Swapping nanobody residues against a Coccidioides inhibitor I9 domain

The target is the inhibitor I9 domain of the subtilisin-like protease CPC735_005570 from Coccidioides posadasii. The site spans a helix, a strand and nearby loops. All structures and binding outcomes here are computational estimates, and none has been measured.

Target sequence: SYIVVMRDGLSTDAFNSHTTQISGFRNEDRNVKASLKKTFDLNGLKGYSGTFDEATIRQIANDPAVKYIEHDRI

Starting nanobody: QVQLQESGGGLVQAGGSLRLSCTTSGRYVIFPLSSWFRQAPGEEREFVGAIRYADDTTYYADSVKGRFTISRDNAKNTFYLQMNSLKTEDTAVYYCAAGLSSQDPRSGEYDYWGQGTQVTVSS

In silico complex, binder last:
């Protein structure tokens, strides 16, 4: 699983648009369930966690609103 | 904690080549955009180039286009700056940066910076 951290100053509307888009993706690998688990907003630091396949991770990384993506277990 | 570390700097003669590395340590992190900057004494830090994770699209300052190439090795969590046809004007401390906090890769608004590695090009 992964933690996705959004860029500083991202509006709530832009954050919701991003997570809605990501929630609409389906993993091509039948053994990997693409799901957004939790969102957070900690003093303007916005992000979310979830399980995503590599194709979805590349789509997440393609969005300029994303600052970085961290592997949850490492 | 995420840390960036440059290596590969040194003294090289004009016309020569040098490859810098930037390694991420601490934990596995994917940055959508990773970049190189440089700063000569008494000058402002300037953009050198950047690479996007999603598709390996690269961006370069005009002063280095055709001479410098950015690449990365995801297995090593490392990205590189290959510098060819070096000129004395390329003498600077080179910094890697990641974690862009704006929409402009050239802006210098990155959350994570290396400590820098000196490149000196002698005539």
């Amino acid at each position: 699983s992964y933690i996705v951290v959004m860029r500083d100053g991202l509006s709530t509307d832009a954050f919701n648009s991003h997570t809605t888009q990501i929630s609409g993706f389906r993993n091509e690998d039948r053994n990997v369930k693409a799901s957004l688990k939790k969102t957070f907003d900690l003093n303007g630091l916005k992000g979310y966690s979830g399980t995503f396949d590599e194709a979805t991770i590349r789509q997440i990384a393609n969005d300029p609103a994303v600052k970085y993506i961290e592997h949850d277990r490492i | 904690q995420v840390q960036l570390q440059e290596s590969g700097g040194g003294l090289v003669q004009a016309g020569g080549s040098l490859r810098l590395s930037c390694t991420t340590s601490g934990r596995y992190v994917i940055f959508p955009l990773s970049s190189w900057f440089r700063q000569a004494p008494g000058e402002e830090r300037e953009f050198v180039g950047a690479i996007r994770y999603a598709d390996d699209t690269t961006y370069y300052a005009d002063s280095v286009k055709g001479r410098f190439t950015i690449s990365r090795d995801n297995a090593k969590n490392t990205f590189y700056l290959q510098m060819n046809s070096l000129k004395t004007e390329d003498t600077a401390v080179y910094y890697c940066a990641a974690g862009l906090s704006s929409q402009d890769p050239r802006s210098g608004e990155y959350d994570y910076w290396g400590q820098g590695t000196q490149v000196t090009v002698s005539s």

Numbering runs sequentially along each chain, with no antibody scheme. The binder's CDR1 lies along the target strand, where Tyr28 and Ile30 make backbone hydrogen bonds with target His71 and Ile69. CDR2 meets the helix around target Arg58, Ala61 and Asn62, and CDR3 reaches target Lys67 and Tyr68. Every swap is made in the binder, on the best version so far, which I call the working design.

1. The Tyr53Lys mutant is predicted to associate far less readily than the starting design. In CDR2, Tyr53 rests against target Arg58 and Ala61, with a backbone hydrogen bond to Arg58. The mutant has no reliable pose, plausibly because lysine removes the ring and brings a positive charge toward that arginine.

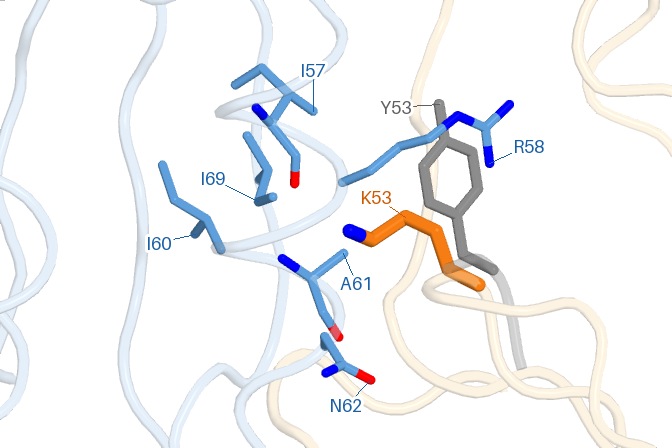
Tyr53Lys overlaid on the earlier pose near target Arg58 and Ala61, with the old side chain gray, the new one orange and target residues blue. In every panel, a dashed line is a polar contact in that particular model; the text follows the consensus of the predictions, so the two can differ.

2. With Pro32Glu and Gln103Arg, the binder is expected to bind less avidly. Pro32 in CDR1 sits against target Val66 and Lys67, while Gln103 in CDR3 has no consistent partner. That makes the proline's loss the likelier cause, though no dependable complex emerges to check this.

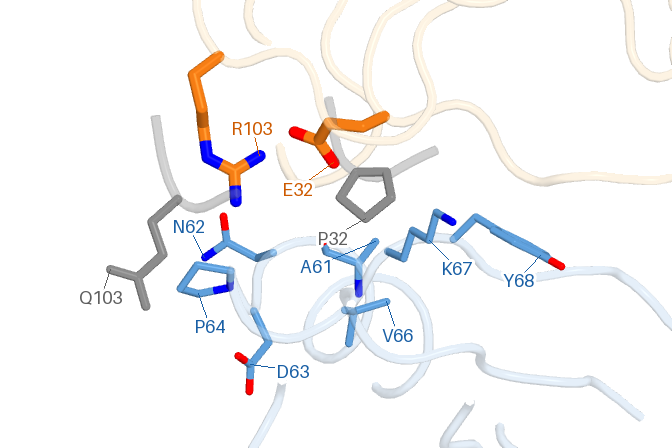
Pro32Glu and Gln103Arg beside the target stretch from Ala61 to Tyr68.

3. Applied together, Ile30Arg, Arg52Gln and Tyr53Ile strongly disfavor predicted binding. Arg52 has no regular contact, but Ile30 pairs with the target strand and Tyr53 leans on the helix. Disturbing both at once may be why the binder cannot be placed with confidence.

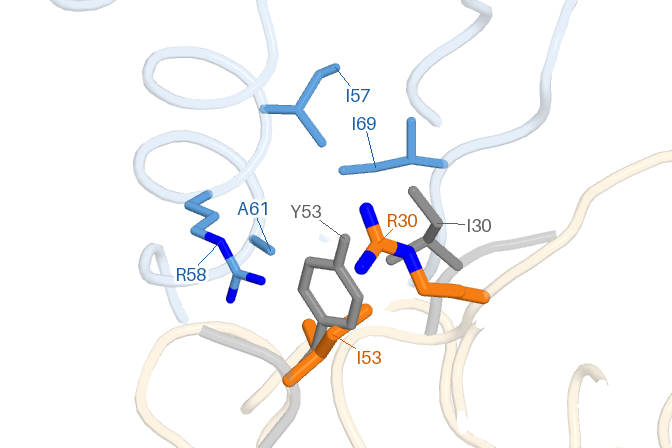
Ile30Arg and Tyr53Ile on the earlier pose, with target Arg58, Ala61 and Ile69.

4. For Tyr53Gln, Gly99Tyr and Ser101Gln, computed affinity worsens. The Tyr53 ring is lost from the helix, and larger side chains enter CDR3 where Gly99 and Ser101 only graze target Lys67 and Arg7. The new pose is uncertain, and the effects cannot be separated.

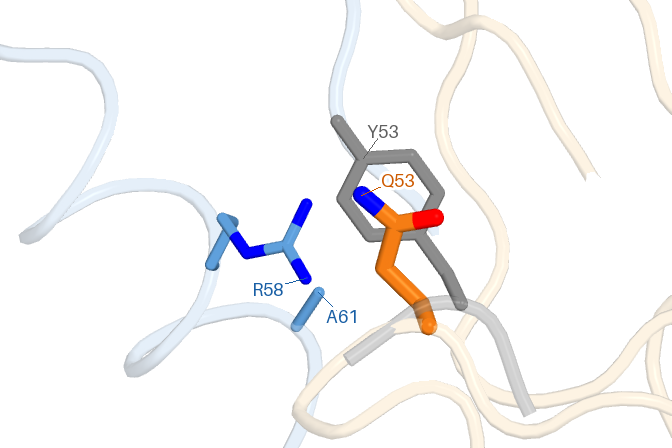
Tyr53Gln with target Arg58 and Ala61.

5. The Ser102Glu mutant's modelled grip is far looser than before. Ser102 in CDR3 makes no lasting target contact, and the mutant has no trustworthy pose, so the contacts do not explain this one.

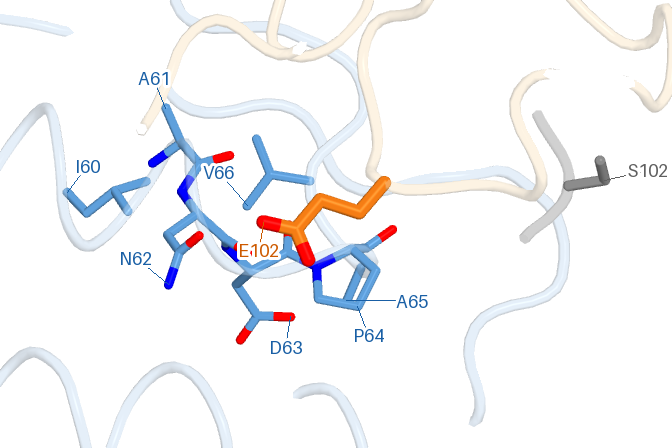
Ser102Glu on the earlier pose, near target Ile60 through Val66.

6. The Ser101Gln mutant is predicted to associate more readily, and it becomes the working design. Where serine just brushes target Arg7, glutamine lies against Arg7 and Asp8 and hydrogen-bonds to the Asp8 backbone. Its longer reach and neutral amide probably suit this charged loop, even though binder Asp111 stops packing against target Lys67.

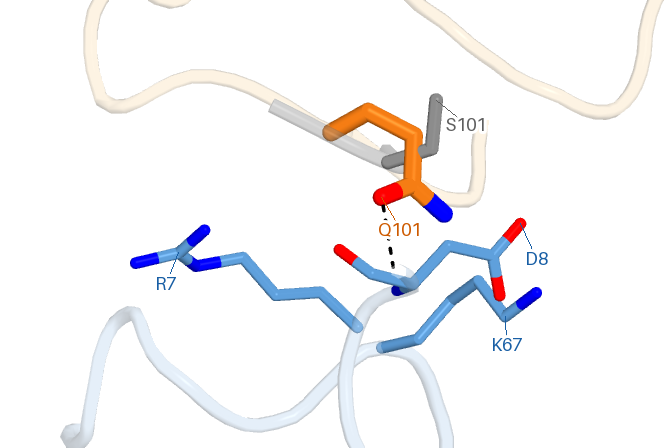
Ser101Gln with target Arg7, Asp8 and Lys67.

7. With Ile30Met and Pro32Phe, the binder is expected to bind much less avidly. Ile30 bonds to the backbone of target Ile69, and Pro32 nestles among target Ala61, Val66 and Lys67. The mutant finds no convincing pose, perhaps because the swaps alter the loop shape that supports those contacts.

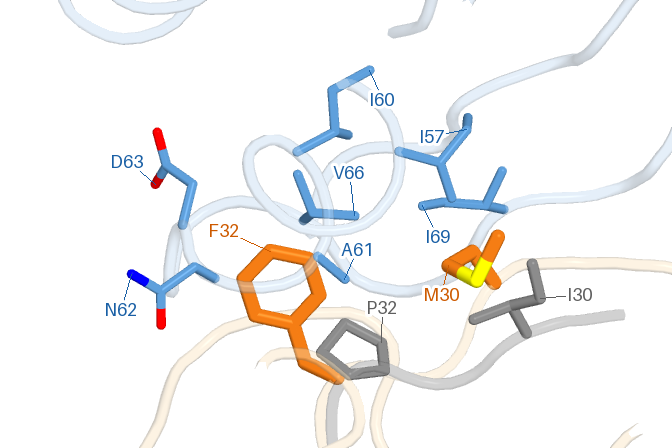
Ile30Met and Pro32Phe on the earlier pose, with target Ala61, Val66 and Ile69.

8. Applied to the working design, Tyr53Trp and Ala54Pro heavily disfavor modelled binding. The original pair touches target Ala61 and Asn62. A bigger ring next to a backbone-restricting proline may fit the helix poorly, but the mutant's placement is too uncertain to tell.

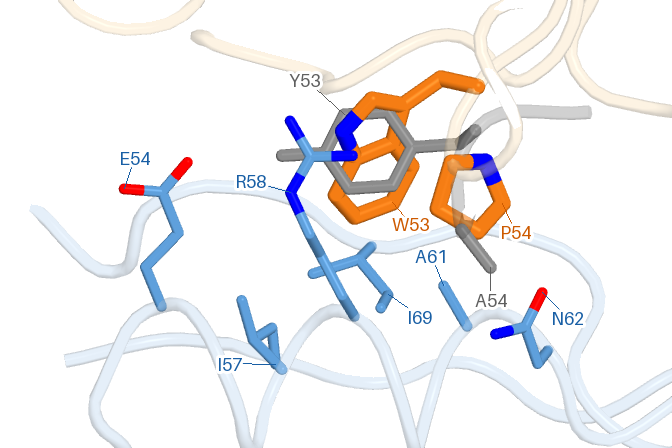
Tyr53Trp and Ala54Pro with target Arg58, Ala61 and Asn62.

9. For Val29Leu, Tyr53Phe and Gln101Ser, predicted affinity drops sharply. Leu29 adds target Glu70 to its Tyr68 contact, and Phe53 covers target Ile57, Arg58 and Ala61, but Ser101 lets go of target Arg7 and Asp8. The pose also shifts, taking Phe31 off target Tyr68 and Pro32 off target Ala61 and Val66. New contacts, including a salt bridge from Asp56 to target Arg58, apparently do not compensate.

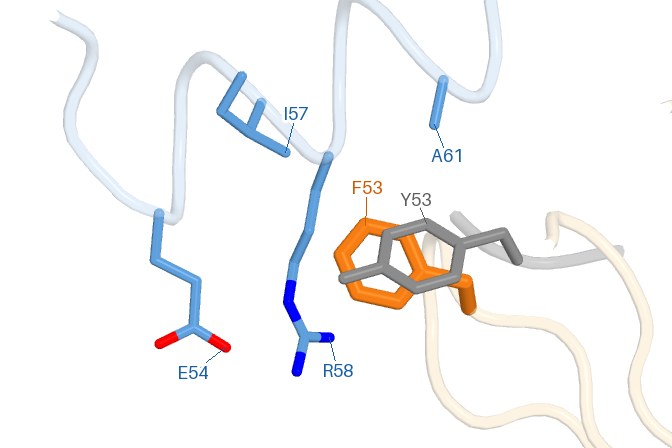
Tyr53Phe with target Glu54, Ile57, Arg58 and Ala61.

10. With Ala54Glu and Gln101Arg, the computed grip is much looser. Glutamate replaces a small side chain lying against target Asn62, and arginine replaces the glutamine beside target Arg7 and Asp8. Crowding at the helix or repulsion from Arg7 could contribute, though there is no firm pose to judge from.

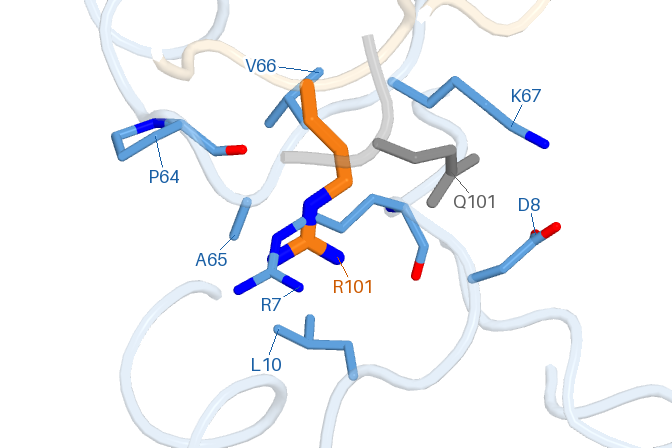
Gln101Arg on the earlier pose, near target Arg7, Asp8 and Lys67.

11. The mutant carrying Val29Leu and Ser34Asn is predicted to associate more readily, and both CDR1 swaps carry forward. Valine touches only target Tyr68, whereas the longer leucine also reaches Glu70. Ile30 now packs against target Ile69 and Tyr53 against target Arg58, although Gln101 leaves target Asp8. Position 34 has no steady contact either way, so leucine is the likelier contributor, but an indirect effect of asparagine remains possible.

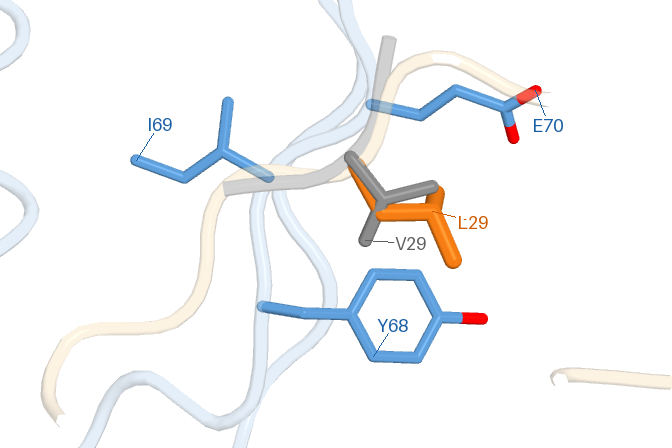
Val29Leu with target Tyr68, Ile69 and Glu70.

12. With Tyr28Asn, Pro32Glu and Gln103Arg, the binder is expected to bind less avidly. Asn28 keeps both the backbone bond and the packing with target His71. Glu32, however, only skims the helix, giving up proline's fit against target Ala61, Val66 and Lys67, and Arg103 loses a faint contact with target Pro64. Phe31 also leaves target Tyr68, and Tyr53 loses a hydrogen bond to target Glu54. Despite gains elsewhere, the disturbance around position 32 seems to dominate.

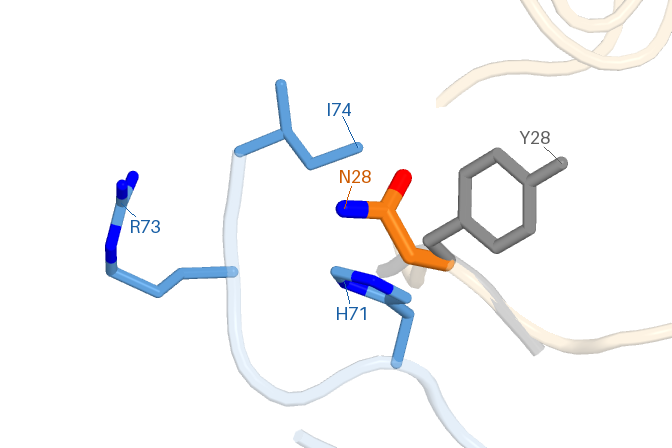
Tyr28Asn with target His71, Arg73 and Ile74.

13. Applied to the working design, Asp56Gly, Asp111Asn and Tyr112Pro favor predicted binding, and all are kept. None of the new residues holds a target contact: Asp56's light touch on target Arg58 goes, as do the Asp111 salt bridge and Tyr112 hydrogen bond to target Lys67. Instead, Leu100 settles against target Arg7 and Lys67, and Gln101 hydrogen-bonds to target Asn62, while Pro32 retains only target Ala61. CDR3 may be seating itself better, and removing Asp111's negative charge near target Asp8 could also help.

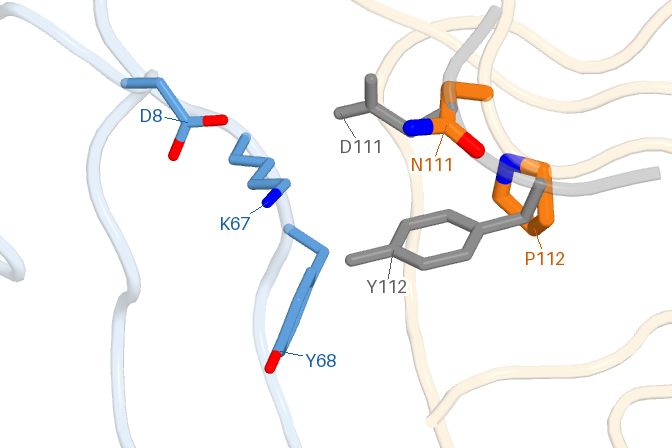
Asp111Asn and Tyr112Pro with target Asp8, Lys67 and Tyr68.

14. With Tyr28Thr, Pro32Tyr and Ala54Tyr, the modelled grip is far looser. Threonine removes the ring lying on target His71 and Arg73, and tyrosines replace compact residues facing target Ala61 and Asn62. No clear pose results, possibly because the helix leaves little room for that bulk.

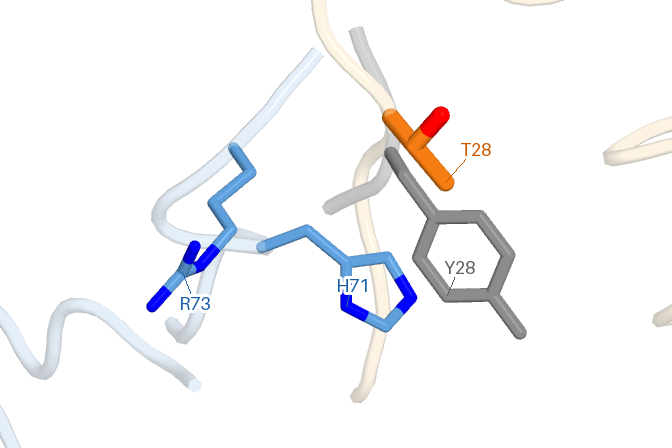
Tyr28Thr with target His71 and Arg73.

15. The Pro32Asp mutant is predicted to associate far less readily. This swap isolates position 32, where proline sits on target Ala61, and it is enough to leave the pose unresolved. Proline probably supplies both a constrained backbone and a small nonpolar surface, and aspartate offers neither.

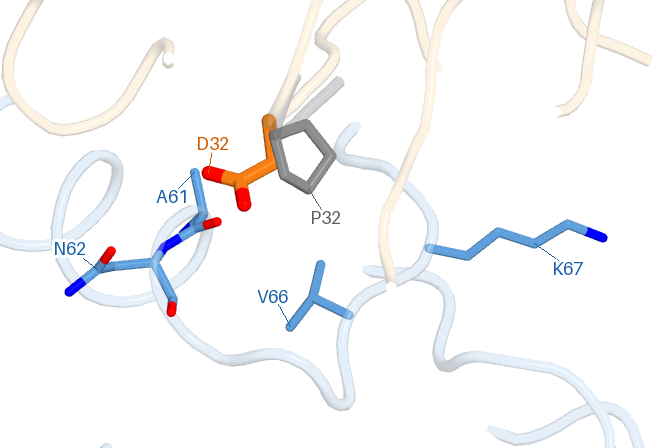
Pro32Asp on the earlier pose, with target Ala61, Asn62, Val66 and Lys67.

16. With Arg27Leu, Tyr28Leu and Leu29Val, the binder is expected to bind less avidly. Leu27 cannot make arginine's salt bridge to target Glu70, and Val29 no longer reaches that residue. Leu28 holds target His71 but loses Arg73, and Ile30 stops packing against target Ile69. Thinner contact along the strand likely outweighs a new backbone hydrogen bond from Ala54 to target Arg58.

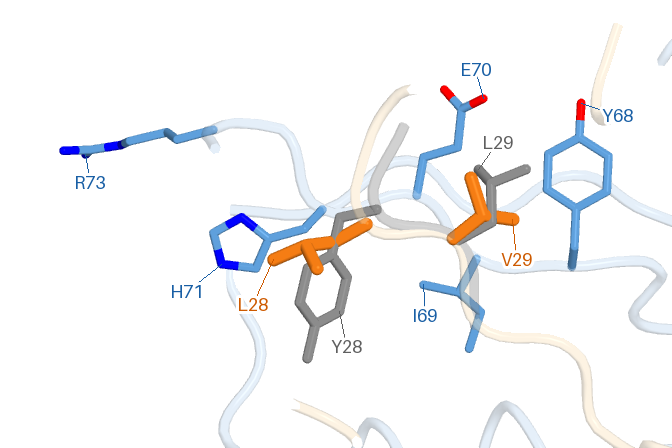
Tyr28Leu and Leu29Val with target Tyr68, Glu70, His71 and Arg73.

17. Applied together, Ile30Val and Pro32Arg strongly disfavor computed binding. Valine shortens the side chain resting on target Ile69, and arginine puts a long, charged chain where proline meets target Ala61. The pose is unreliable, but the result fits the other mutants that lose Pro32.

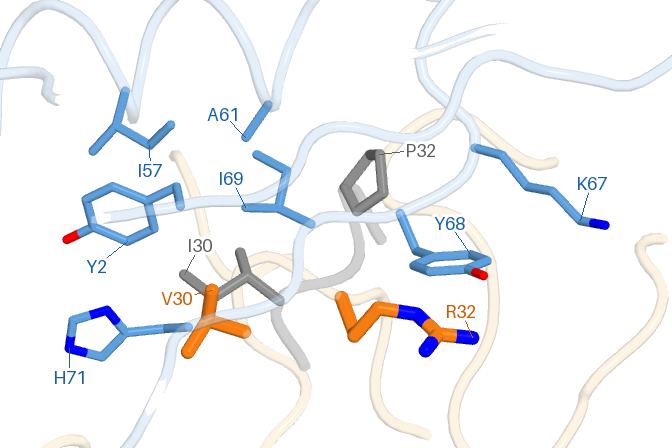
Ile30Val and Pro32Arg with target Ala61, Lys67 and Ile69.

The best design overall is mutant 13, which carries Val29Leu, Ser34Asn, Asp56Gly, Ser101Gln, Asp111Asn and Tyr112Pro. It is predicted to bind far better than the start, with a confidently modelled interface.

Final sequence: QVQLQESGGGLVQAGGSLRLSCTTSGRYLIFPLNSWFRQAPGEEREFVGAIRYADGTTYYADSVKGRFTISRDNAKNTFYLQMNSLKTEDTAVYYCAAGLQSQDPRSGEYNPWGQGTQVTVSS

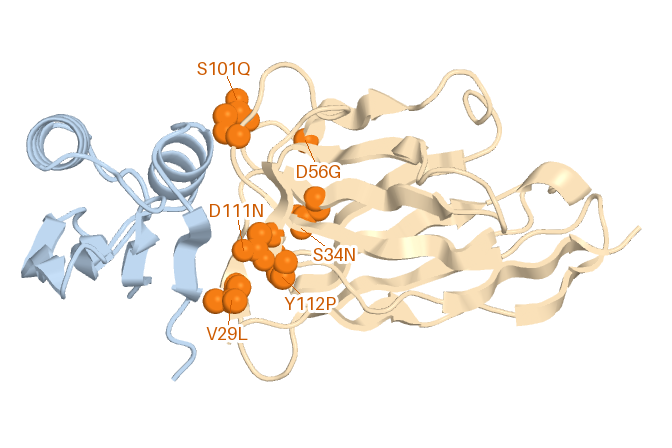
The whole final complex, with the target pale blue, the binder pale orange and side chains that differ from the start as orange spheres.

So what does this target want? The predictions favor a CDR1 that pairs its backbone with the target strand and covers that strand's side chains: positive Arg27 by target Glu70, aromatic Tyr28 over target His71 and Arg73, and hydrophobic Leu29, Ile30 and Phe31 across target Tyr68 to Glu70. At the helix, they favor compact Pro32 and Ala54 against target Ala61 and Asn62, with Tyr53 resting on target Arg58 and hydrogen-bonding to target Glu54.

In CDR3, they favor nonpolar Leu100 against target Arg7 and Lys67, acidic Glu109 paired with that arginine, and a neutral amide at 101. Gln101 is the only gain shown by a lone swap, although its partners move from target Arg7 and Asp8 to Asn62 and Pro64.

The clearest swaps to avoid are Pro32Asp, Tyr53Lys and Ser102Glu, each of which sharply weakens predicted binding on its own. Every other mutant that replaces Ile30, Pro32, Tyr53 or Ala54 also fares worse, though always alongside other swaps, so the predictions favor leaving those residues as they are.